The target is a DM13 domain-containing protein from a marine sediment metagenome.

Target sequence: MAREDLTLNAITTDGVVHTPVAAAADGNMFRNSGRLFLLVTNAHGSEARTLTFPTPSQIGGLDIEDPAVVVAAGTTMLIGPFRPLLFNQVSGDDIGRVYIDYNDAADLIVAMYQM

Starting minibinder sequence: SYDAPYEFDLLVPPNTEFEIFHDGNKVATVTSDENGILKVPLAKNGLYTIKAGDKEKKLELKLFDQ

Backbone model:
Amino acid sequence: MAREDLTLNAITTDGVVHTPVAAAADGNMFRNSGRLFLLVTNAHGSEARTLTFPTPSQIGGLDIEDPAVVVAAGTTMLIGPFRPLLFNQVSGDDIGRVYIDYNDAADLIVAMYQM
Amino acid sequence: SYDAPYEFDLLVPPNTEFEIFHDGNKVATVTSDENGILKVPLAKNGLYTIKAGDKEKKLELKLFDQ
């Protein structure tokens, strides 16, 4: 089991490259700059999906609850930004990455976008 | 006035005017450039509706830093 890495999609004046991918069943992750947003579409006809973004760091010695975002059926949502101090993994092979967990990855289409 | 700290680039038909609504209120009119890039100003959480003529797209915004 491993989270799959998402790569940044670029928009330029000469064209737009969107490489949306299916959300991975075991979660996704991305290298975070602090300026990134997740673009997510829930293509299901009636069921919502919940995305959770683990917060491994503590602020002032206090645990920060992992934010959860509900994406209603048939909607597209832009989520972010991800402050590195709050969201970046701080140890292991994924230092500098942010984790994305799904209650159900089915019918979710995701892309990373920098503003 | 509508100050937007974020701007989302959306690929649309080129040189086309769009009306931008936030939770039902018009907040901007923006024209796509020759490359089809529409710069959608985003300021507050909620539902954005991006309209051109009879066509519309919806985009929900969830800001973590508000």

All structures and binding outcomes described here are computed predictions rather than measurements.

## Design 1: positions 8 and 9

In the binder's first strand, F8 lies against the target's L39, L78, Y113 and M115, while D9 touches the target's I11 and hydrogen-bonds to Y113. Is F8L/D9E expected to enhance or reduce affinity?

It is expected to do neither, so the starting sequence remains the working design. L8 keeps Y113 and M115 but no longer reaches L39 or L78, and E9 retains only the backbone hydrogen bond to Y113. The contacts do not explain why these losses cost so little, though leucine does preserve the hydrophobic character of position 8.

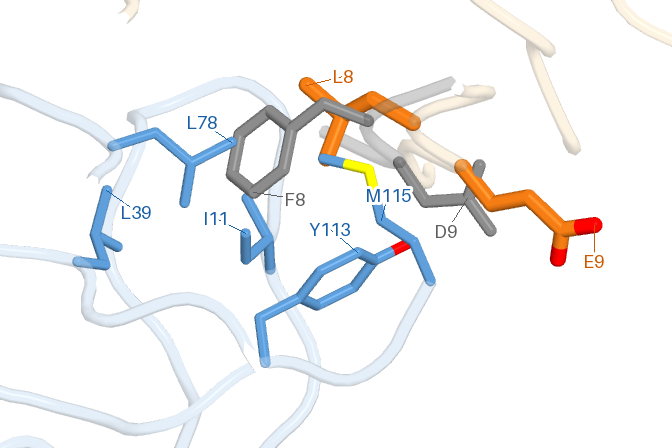
F8L/D9E is shown with old side chains in gray, new ones in orange, and the target's I11, L39, L78, Y113 and M115 in blue. Only one of the repeated predictions is pictured each time, with dashes for its possible hydrogen bonds; the discussion ignores those that don't recur across predictions.

## Design 2: positions 59 and 60

In the binder's sixth strand, L59 rests on the target's T76, M77 and L78. E60 touches M77 and pairs its backbone with T76 and L78, as neighboring strands do in a sheet. Does L59Y/E60R reduce the binder's predicted affinity?

Yes, sharply, and the changes are dropped. No reliable binding arrangement emerges. A bulky tyrosine or a positive charge may disturb the strand pairing, but their effects cannot be separated here.

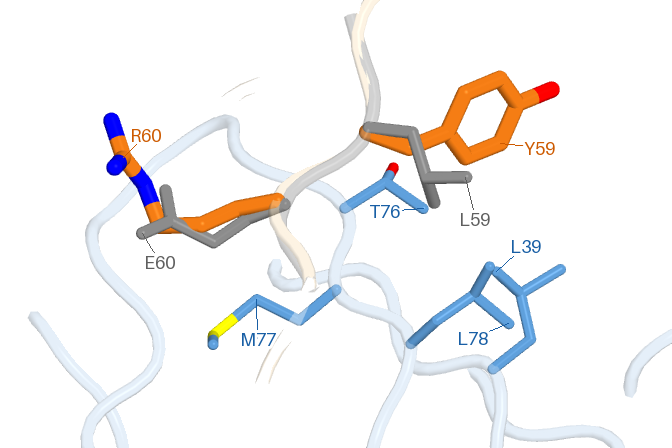
L59Y/E60R is shown beside the target's L39, T76, M77 and L78.

## Design 3: positions 8 and 65

The binder's F8 occupies the hydrophobic patch around the target's L39 and L78, and D65, in the binder's tail, touches the target's P81. What does F8Y/D65N do to the modelled strength of the complex?

It weakens it greatly, and the working design stands. The binder's placement becomes uncertain. Tyrosine may bring a hydroxyl into a greasy site with no hydrogen-bond partner, although removing the charge at position 65 could also matter.

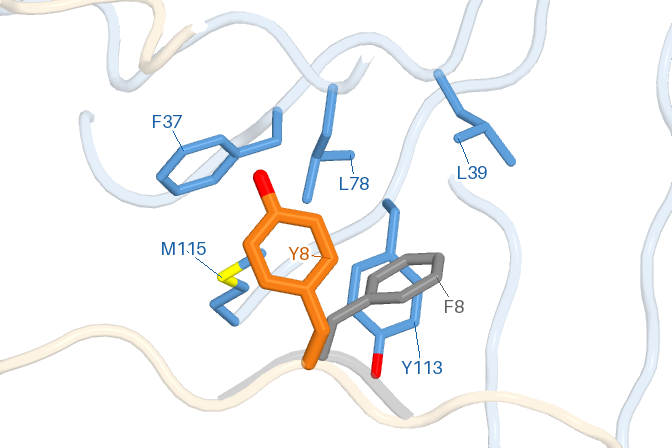
F8Y is overlaid on the working design's pose, among the target's F37, L39, L78, Y113 and M115.

## Design 4: positions 6 and 60

Y6, in the binder's first strand, contacts the target's F37, P81 and M115, while the binder's E60 lies against the target's M77. Is the binder improved by Y6L/E60R?

It appears not; predicted binding worsens, and neither change is kept. R60 preserves the backbone pairing and the M77 contact, and the binder's D65 gains a contact with the target's R83. L6, however, loses P81. Leucine may cover this surface less well than tyrosine, though arginine may share the blame.

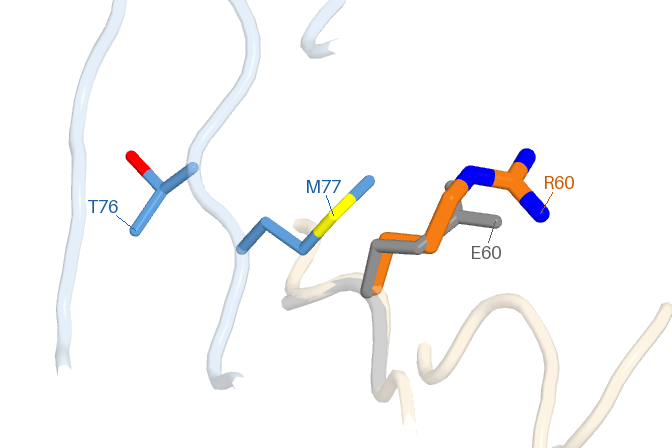
E60R is shown next to the target's T76 and M77.

## Design 5: positions 9 and 60

The binder's D9 hydrogen-bonds to the target's Y113 and touches I11, and the binder's E60 sits beside the target's M77. With D9P/E60M, is predicted binding increased, decreased or unchanged?

It is increased, and this becomes the working design. P9 gives up the hydrogen bonds to Y113 but still rests on I11, while M60 keeps both the strand pairing and the M77 contact. Each change replaces an acid with a nonpolar side chain next to a hydrophobic target residue, which probably makes burial less costly. Either or both could supply the gain.

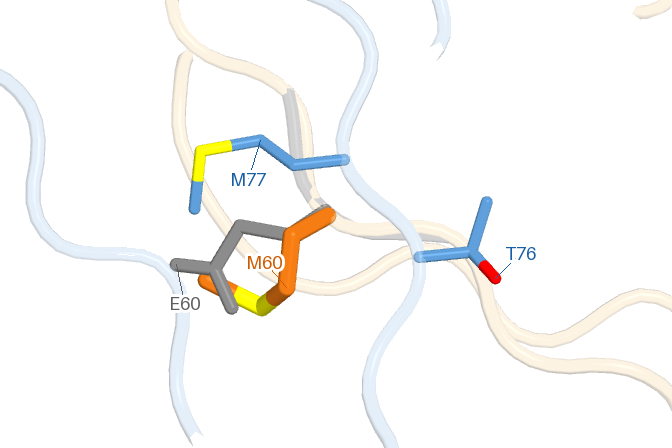
E60M is shown next to the target's T76 and M77.

## Design 6: positions 10 and 11

In the working design, the binder's first-strand residues L10 and L11 make no lasting contact with the target. Is L10M/L11E a predicted upgrade or downgrade?

It is an upgrade, and both changes are carried forward. M10 still has no steady partner, but E11 reaches the target's H18. Glutamate may suit this edge of the interface, near a polar histidine, better than leucine does. An indirect contribution from M10 remains possible.

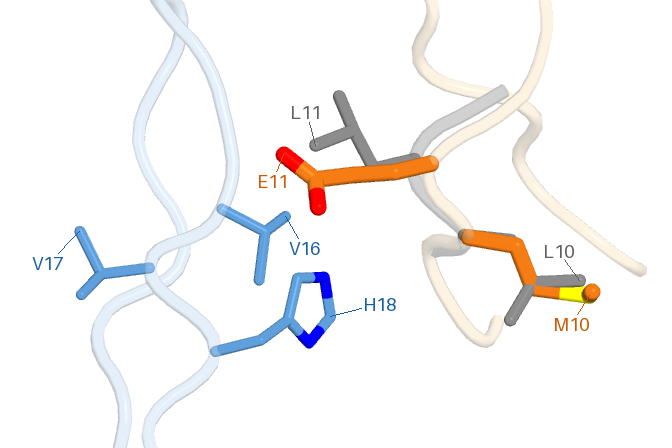
L10M/L11E is shown near the target's V16, V17 and H18.

## Design 7: positions 37 and 65

I37, in the binder's fourth strand, sits against the target's G15, and the binder's D65 touches the target's P81. Is I37H/D65I expected to enhance or reduce affinity?

It is expected to reduce it severely, so the pair is discarded. The model finds no convincing pose. Histidine may fit poorly where isoleucine met the target's backbone. This is also another steep fall involving the loss of D65, though again with a companion change.

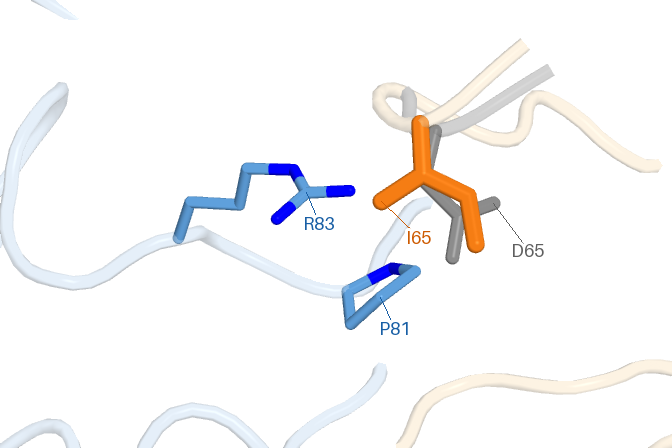
D65I is shown beside the target's P81 and R83.

## Design 8: positions 5 and 52

The binder's P5, in the first strand, and A52, in the fifth, have no steady partners on the target. Does P5K/A52V reduce predicted affinity?

No, it leaves it about as it is, and the working design is retained. K5 and V52 also stay clear of the target, which probably explains the lack of effect.

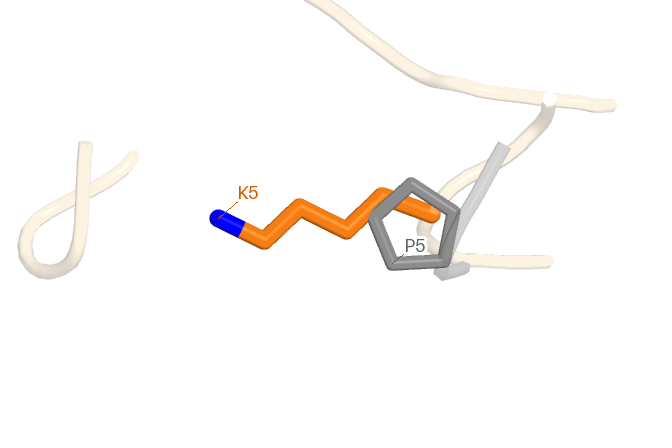
P5K is shown, with no target residue close enough to draw.

## Design 9: positions 6 and 60

The binder's Y6 spans the target's F37, P81 and M115, and the binder's M60 leans on the target's M77. What does Y6W/M60G do to the modelled strength of the complex?

It weakens it, and the changes are set aside. W6 keeps tyrosine's partners and adds the target's R35. G60 still pairs through its backbone, but both it and the binder's K62 lose touch with M77. Uncovering M77 and putting a flexible glycine in the pairing strand are plausible costs, although tryptophan's own effect is unknown.

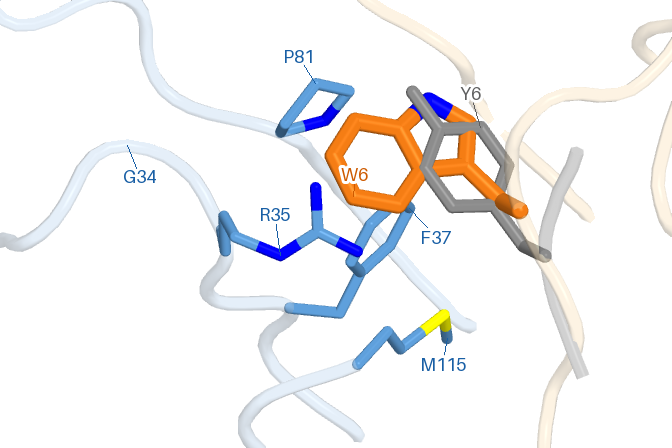
Y6W is shown with the target's G34, R35, F37, P81 and M115.

## Design 10: positions 6 and 64

F64, just past the binder's sixth strand, fills a pocket formed by the target's F53, P67, V69, I79, G80, F82 and F87, and its backbone hydrogen-bonds to G80. The binder's Y6 reaches the target's P81 nearby. Is the binder improved by Y6F/F64L?

It appears not; computed binding worsens, and the working design stays. L64 holds on to I79, G80 and F82 but loses the rest of the pocket, and F6 loses P81. A new salt bridge between the binder's D65 and the target's R83 does not make up the difference. Leucine is probably too small for this pocket, and the missing hydroxyl at position 6 may add to the loss.

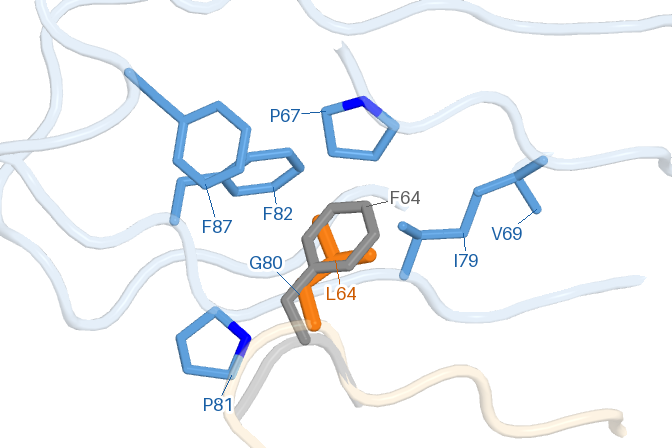
F64L is shown among the target's P67, V69, I79, G80, P81, F82 and F87.

## Design 11: positions 59, 61 and 64

The binder's L59 touches the target's T76 and M77, L61 rests on the target's L78, and F64 sits in its pocket. With L59F/L61I/F64W, is predicted binding increased, decreased or unchanged?

It is greatly decreased, and none of the changes is kept. F59 trades M77 for L78, I61 keeps L78, and W64 touches the same pocket residues as phenylalanine. Elsewhere, the binder's K62 loses the target's V69, and D65 loses P81. These modest shifts hardly explain so large a drop, but the bigger rings or the branched isoleucine may strain the fit.

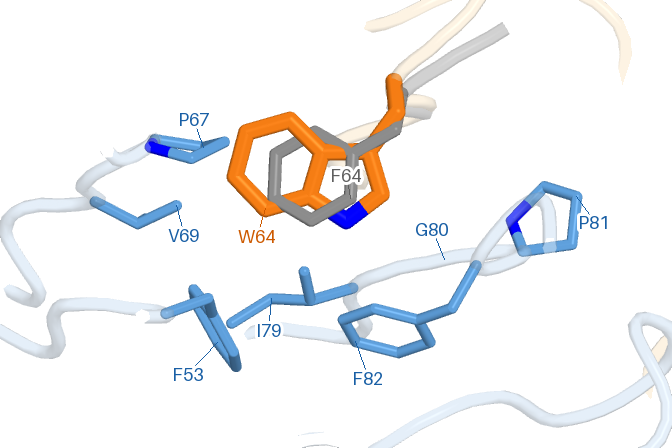
F64W is shown among the target's F53, P67, V69, I79, G80, P81 and F82.

## Design 12: positions 8, 9 and 59

The binder's F8 covers the target's L39, L78, Y113 and M115, P9 meets the target's I11 and V16, and L59 meets T76 and M77. Is F8A/P9V/L59M a predicted upgrade or downgrade?

It is a major downgrade and is not adopted. The complex no longer has a dependable pose. Alanine is the likeliest cause, since it removes most of a hydrophobic side chain that leucine could still stand in for, but the other changes may contribute.

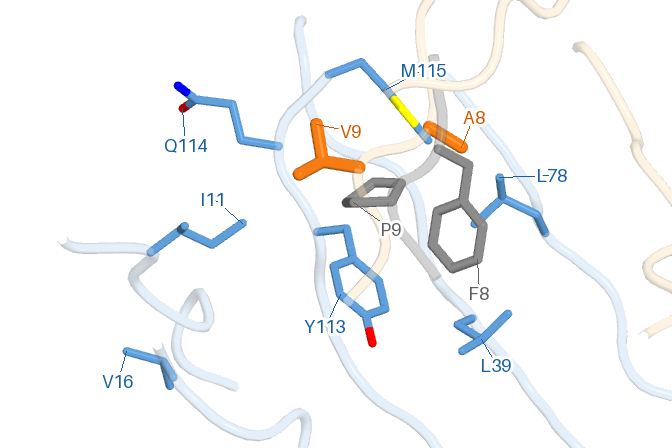
F8A/P9V is shown with the target's I11, V16, L39, L78, Y113 and M115.

## Design 13: positions 42 and 63

L42, in the binder's fourth strand, only grazes the target's L78, while L63, in the sixth, lies against the target's F37. Is L42F/L63E expected to enhance or reduce affinity?

It is expected to reduce it greatly, leaving the working design in place. The binder cannot be placed with confidence. Glutamate would set a charge against a nonpolar ring, and phenylalanine at position 42 could crowd the binder's own packing.

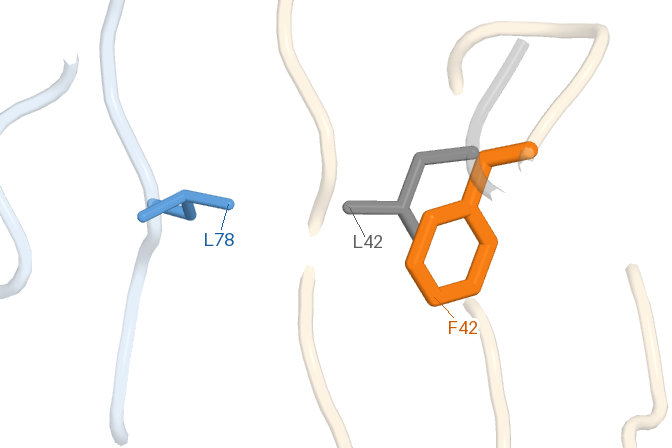
L42F is overlaid on the working design's pose, near the target's L78.

## Design 14: positions 42, 60 and 64

The binder's L42 lies at the fringe of the target's L78, M60 contacts the target's M77, and F64 fills the pocket by F53 and F87. Does L42I/M60I/F64I reduce predicted affinity?

Yes, by a wide margin, and all three changes are dropped. No trustworthy pose is found. Although every position stays hydrophobic, isoleucine branches close to the backbone and cannot copy a flat ring or a long, flexible methionine. Shape is therefore the likely problem.

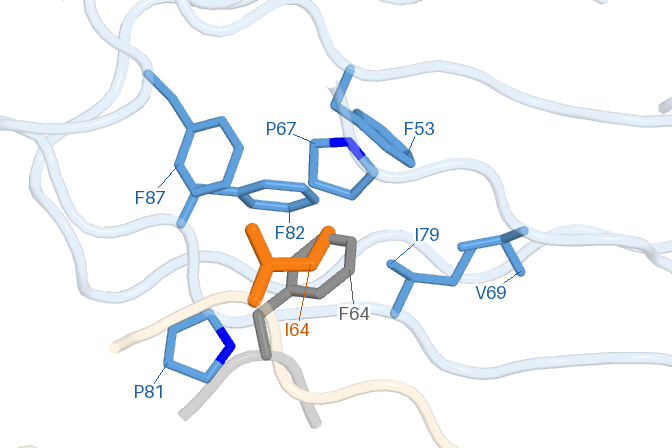
F64I is shown among the target's F53, P67, V69, I79, P81, F82 and F87.

## Design 15: positions 11 and 63

The binder's E11 touches the target's H18, and the binder's L63 touches the target's F37. What does E11V/L63H do to the modelled strength of the complex?

It weakens it drastically, so the working design is unchanged. The binding arrangement is left unresolved. Valine removes the polar side chain at the interface edge, while histidine brings polarity to F37. Together with the L63E design, this suggests that position 63 prefers a nonpolar residue, though neither design isolates it.

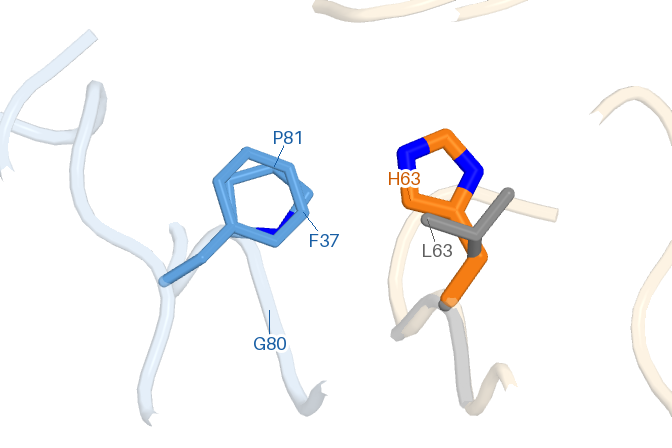
L63H is shown beside the target's F37, G80 and P81.

## Design 16: positions 6 and 62

The binder's K62 stretches across the target's V69, M77 and I79 and pairs its backbone with L78 and G80. The binder's Y6 covers the target's F37, P81 and M115. Is the binder improved by Y6L/K62E?

It appears not; predicted binding becomes far worse, and the pair is rejected. No credible pose remains. Y6L brought a milder decline when paired with E60R, which casts suspicion on K62E. Lysine can lay its hydrocarbon stem over a nonpolar surface while keeping its charge in water, and the shorter glutamate is less able to do so.

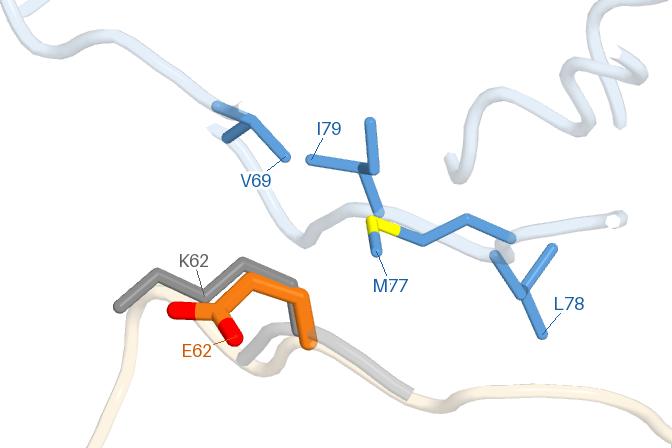
K62E is shown beside the target's V69, M77, L78 and I79.

## Design 17: positions 3, 5 and 45

The binder's loop residues D3 and N45, like P5 in the first strand, make no steady contact with the target. With D3E/P5K/N45S, is predicted binding increased, decreased or unchanged?

It is increased, and this becomes the working design. None of the new residues settles against the target. The binder's L59 and K62 even lose the target's M77, and K62 also loses I79, so the contacts do not explain the gain. An effect on the binder's own conformation is possible. P5K made no clear difference alongside A52V, so it cannot simply be given the credit.

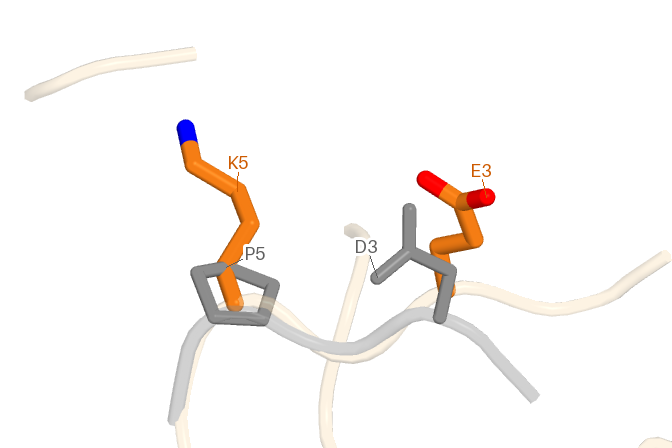
D3E/P5K is shown, with no target residue close enough to draw.

## Design 18: positions 7 and 64

E7, in the binder's first strand, only brushes the target's M115, while F64 fills its pocket and now also touches the target's P81. Is E7F/F64I a predicted upgrade or downgrade?

It is a downgrade, and the changes are not kept. F7 remains marginal to the interface, and I64 loses P67, V69 and P81. The binder's E11, L61 and K62 pick up contacts with the target's H18, F37 and M77, respectively, without offsetting the loss. As with leucine, an underfilled pocket is the likely reason.

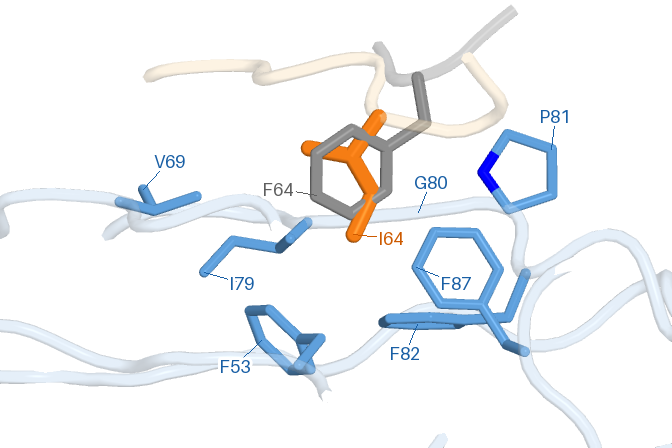
F64I is shown among the target's F53, V69, I79, G80, P81, F82 and F87.

## What the predictions favor

The best design overall is design 17, which carries D3E/P5K/D9P/L10M/L11E/N45S/E60M. It has a confidently modelled interface and is predicted to bind far better than the starting sequence.

Final sequence: SYEAKYEFPMEVPPNTEFEIFHDGNKVATVTSDENGILKVPLAKSGLYTIKAGDKEKKLMLKLFDQ

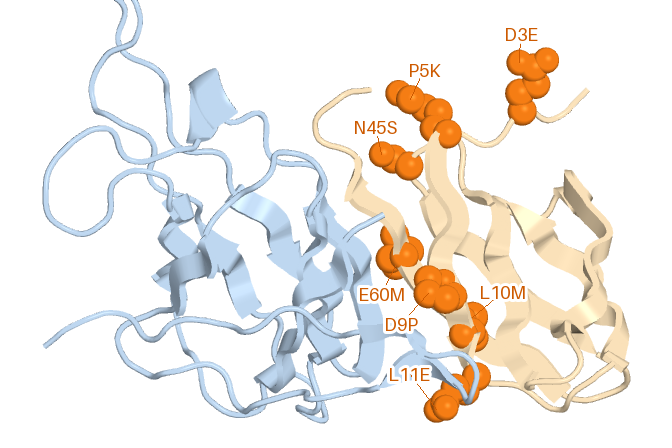
The final complex is shown with the target in pale blue, the binder in pale orange, and side chains that differ from the start as orange spheres.

The predictions favor a binder that pairs a strand with the target's T76 to G80, using the backbone of binder positions 60, 62 and 64. Phenylalanine at 64 is the preferred fit for the pocket lined by the target's F53, P67, V69, I79, F82 and F87. Along the pairing strand, the favored side chains are leucines at 59, 61 and 63, methionine at 60 against the target's M77, and lysine at 62 over the target's V69.

The binder's first strand covers the neighboring hydrophobic surface. Tyrosine is favored at 6, against the target's F37, P81 and M115, and a sizable nonpolar residue at 8, either phenylalanine or leucine. Proline suits position 9, beside the target's I11 and V16. Polar groups fit at the rim, where the binder's E11 and N35 hydrogen-bond to the backbone of the target's V16 and T13, and the binder's D65 rests on P81.

Most changes were tested in combination, so the cautions are inferences. The predictions argue against smaller or larger replacements for F64, alanine or tyrosine at 8, polar residues at 63, glutamate at 62, glycine or arginine at 60, aromatic rings at 59, and giving up Y6 or D65.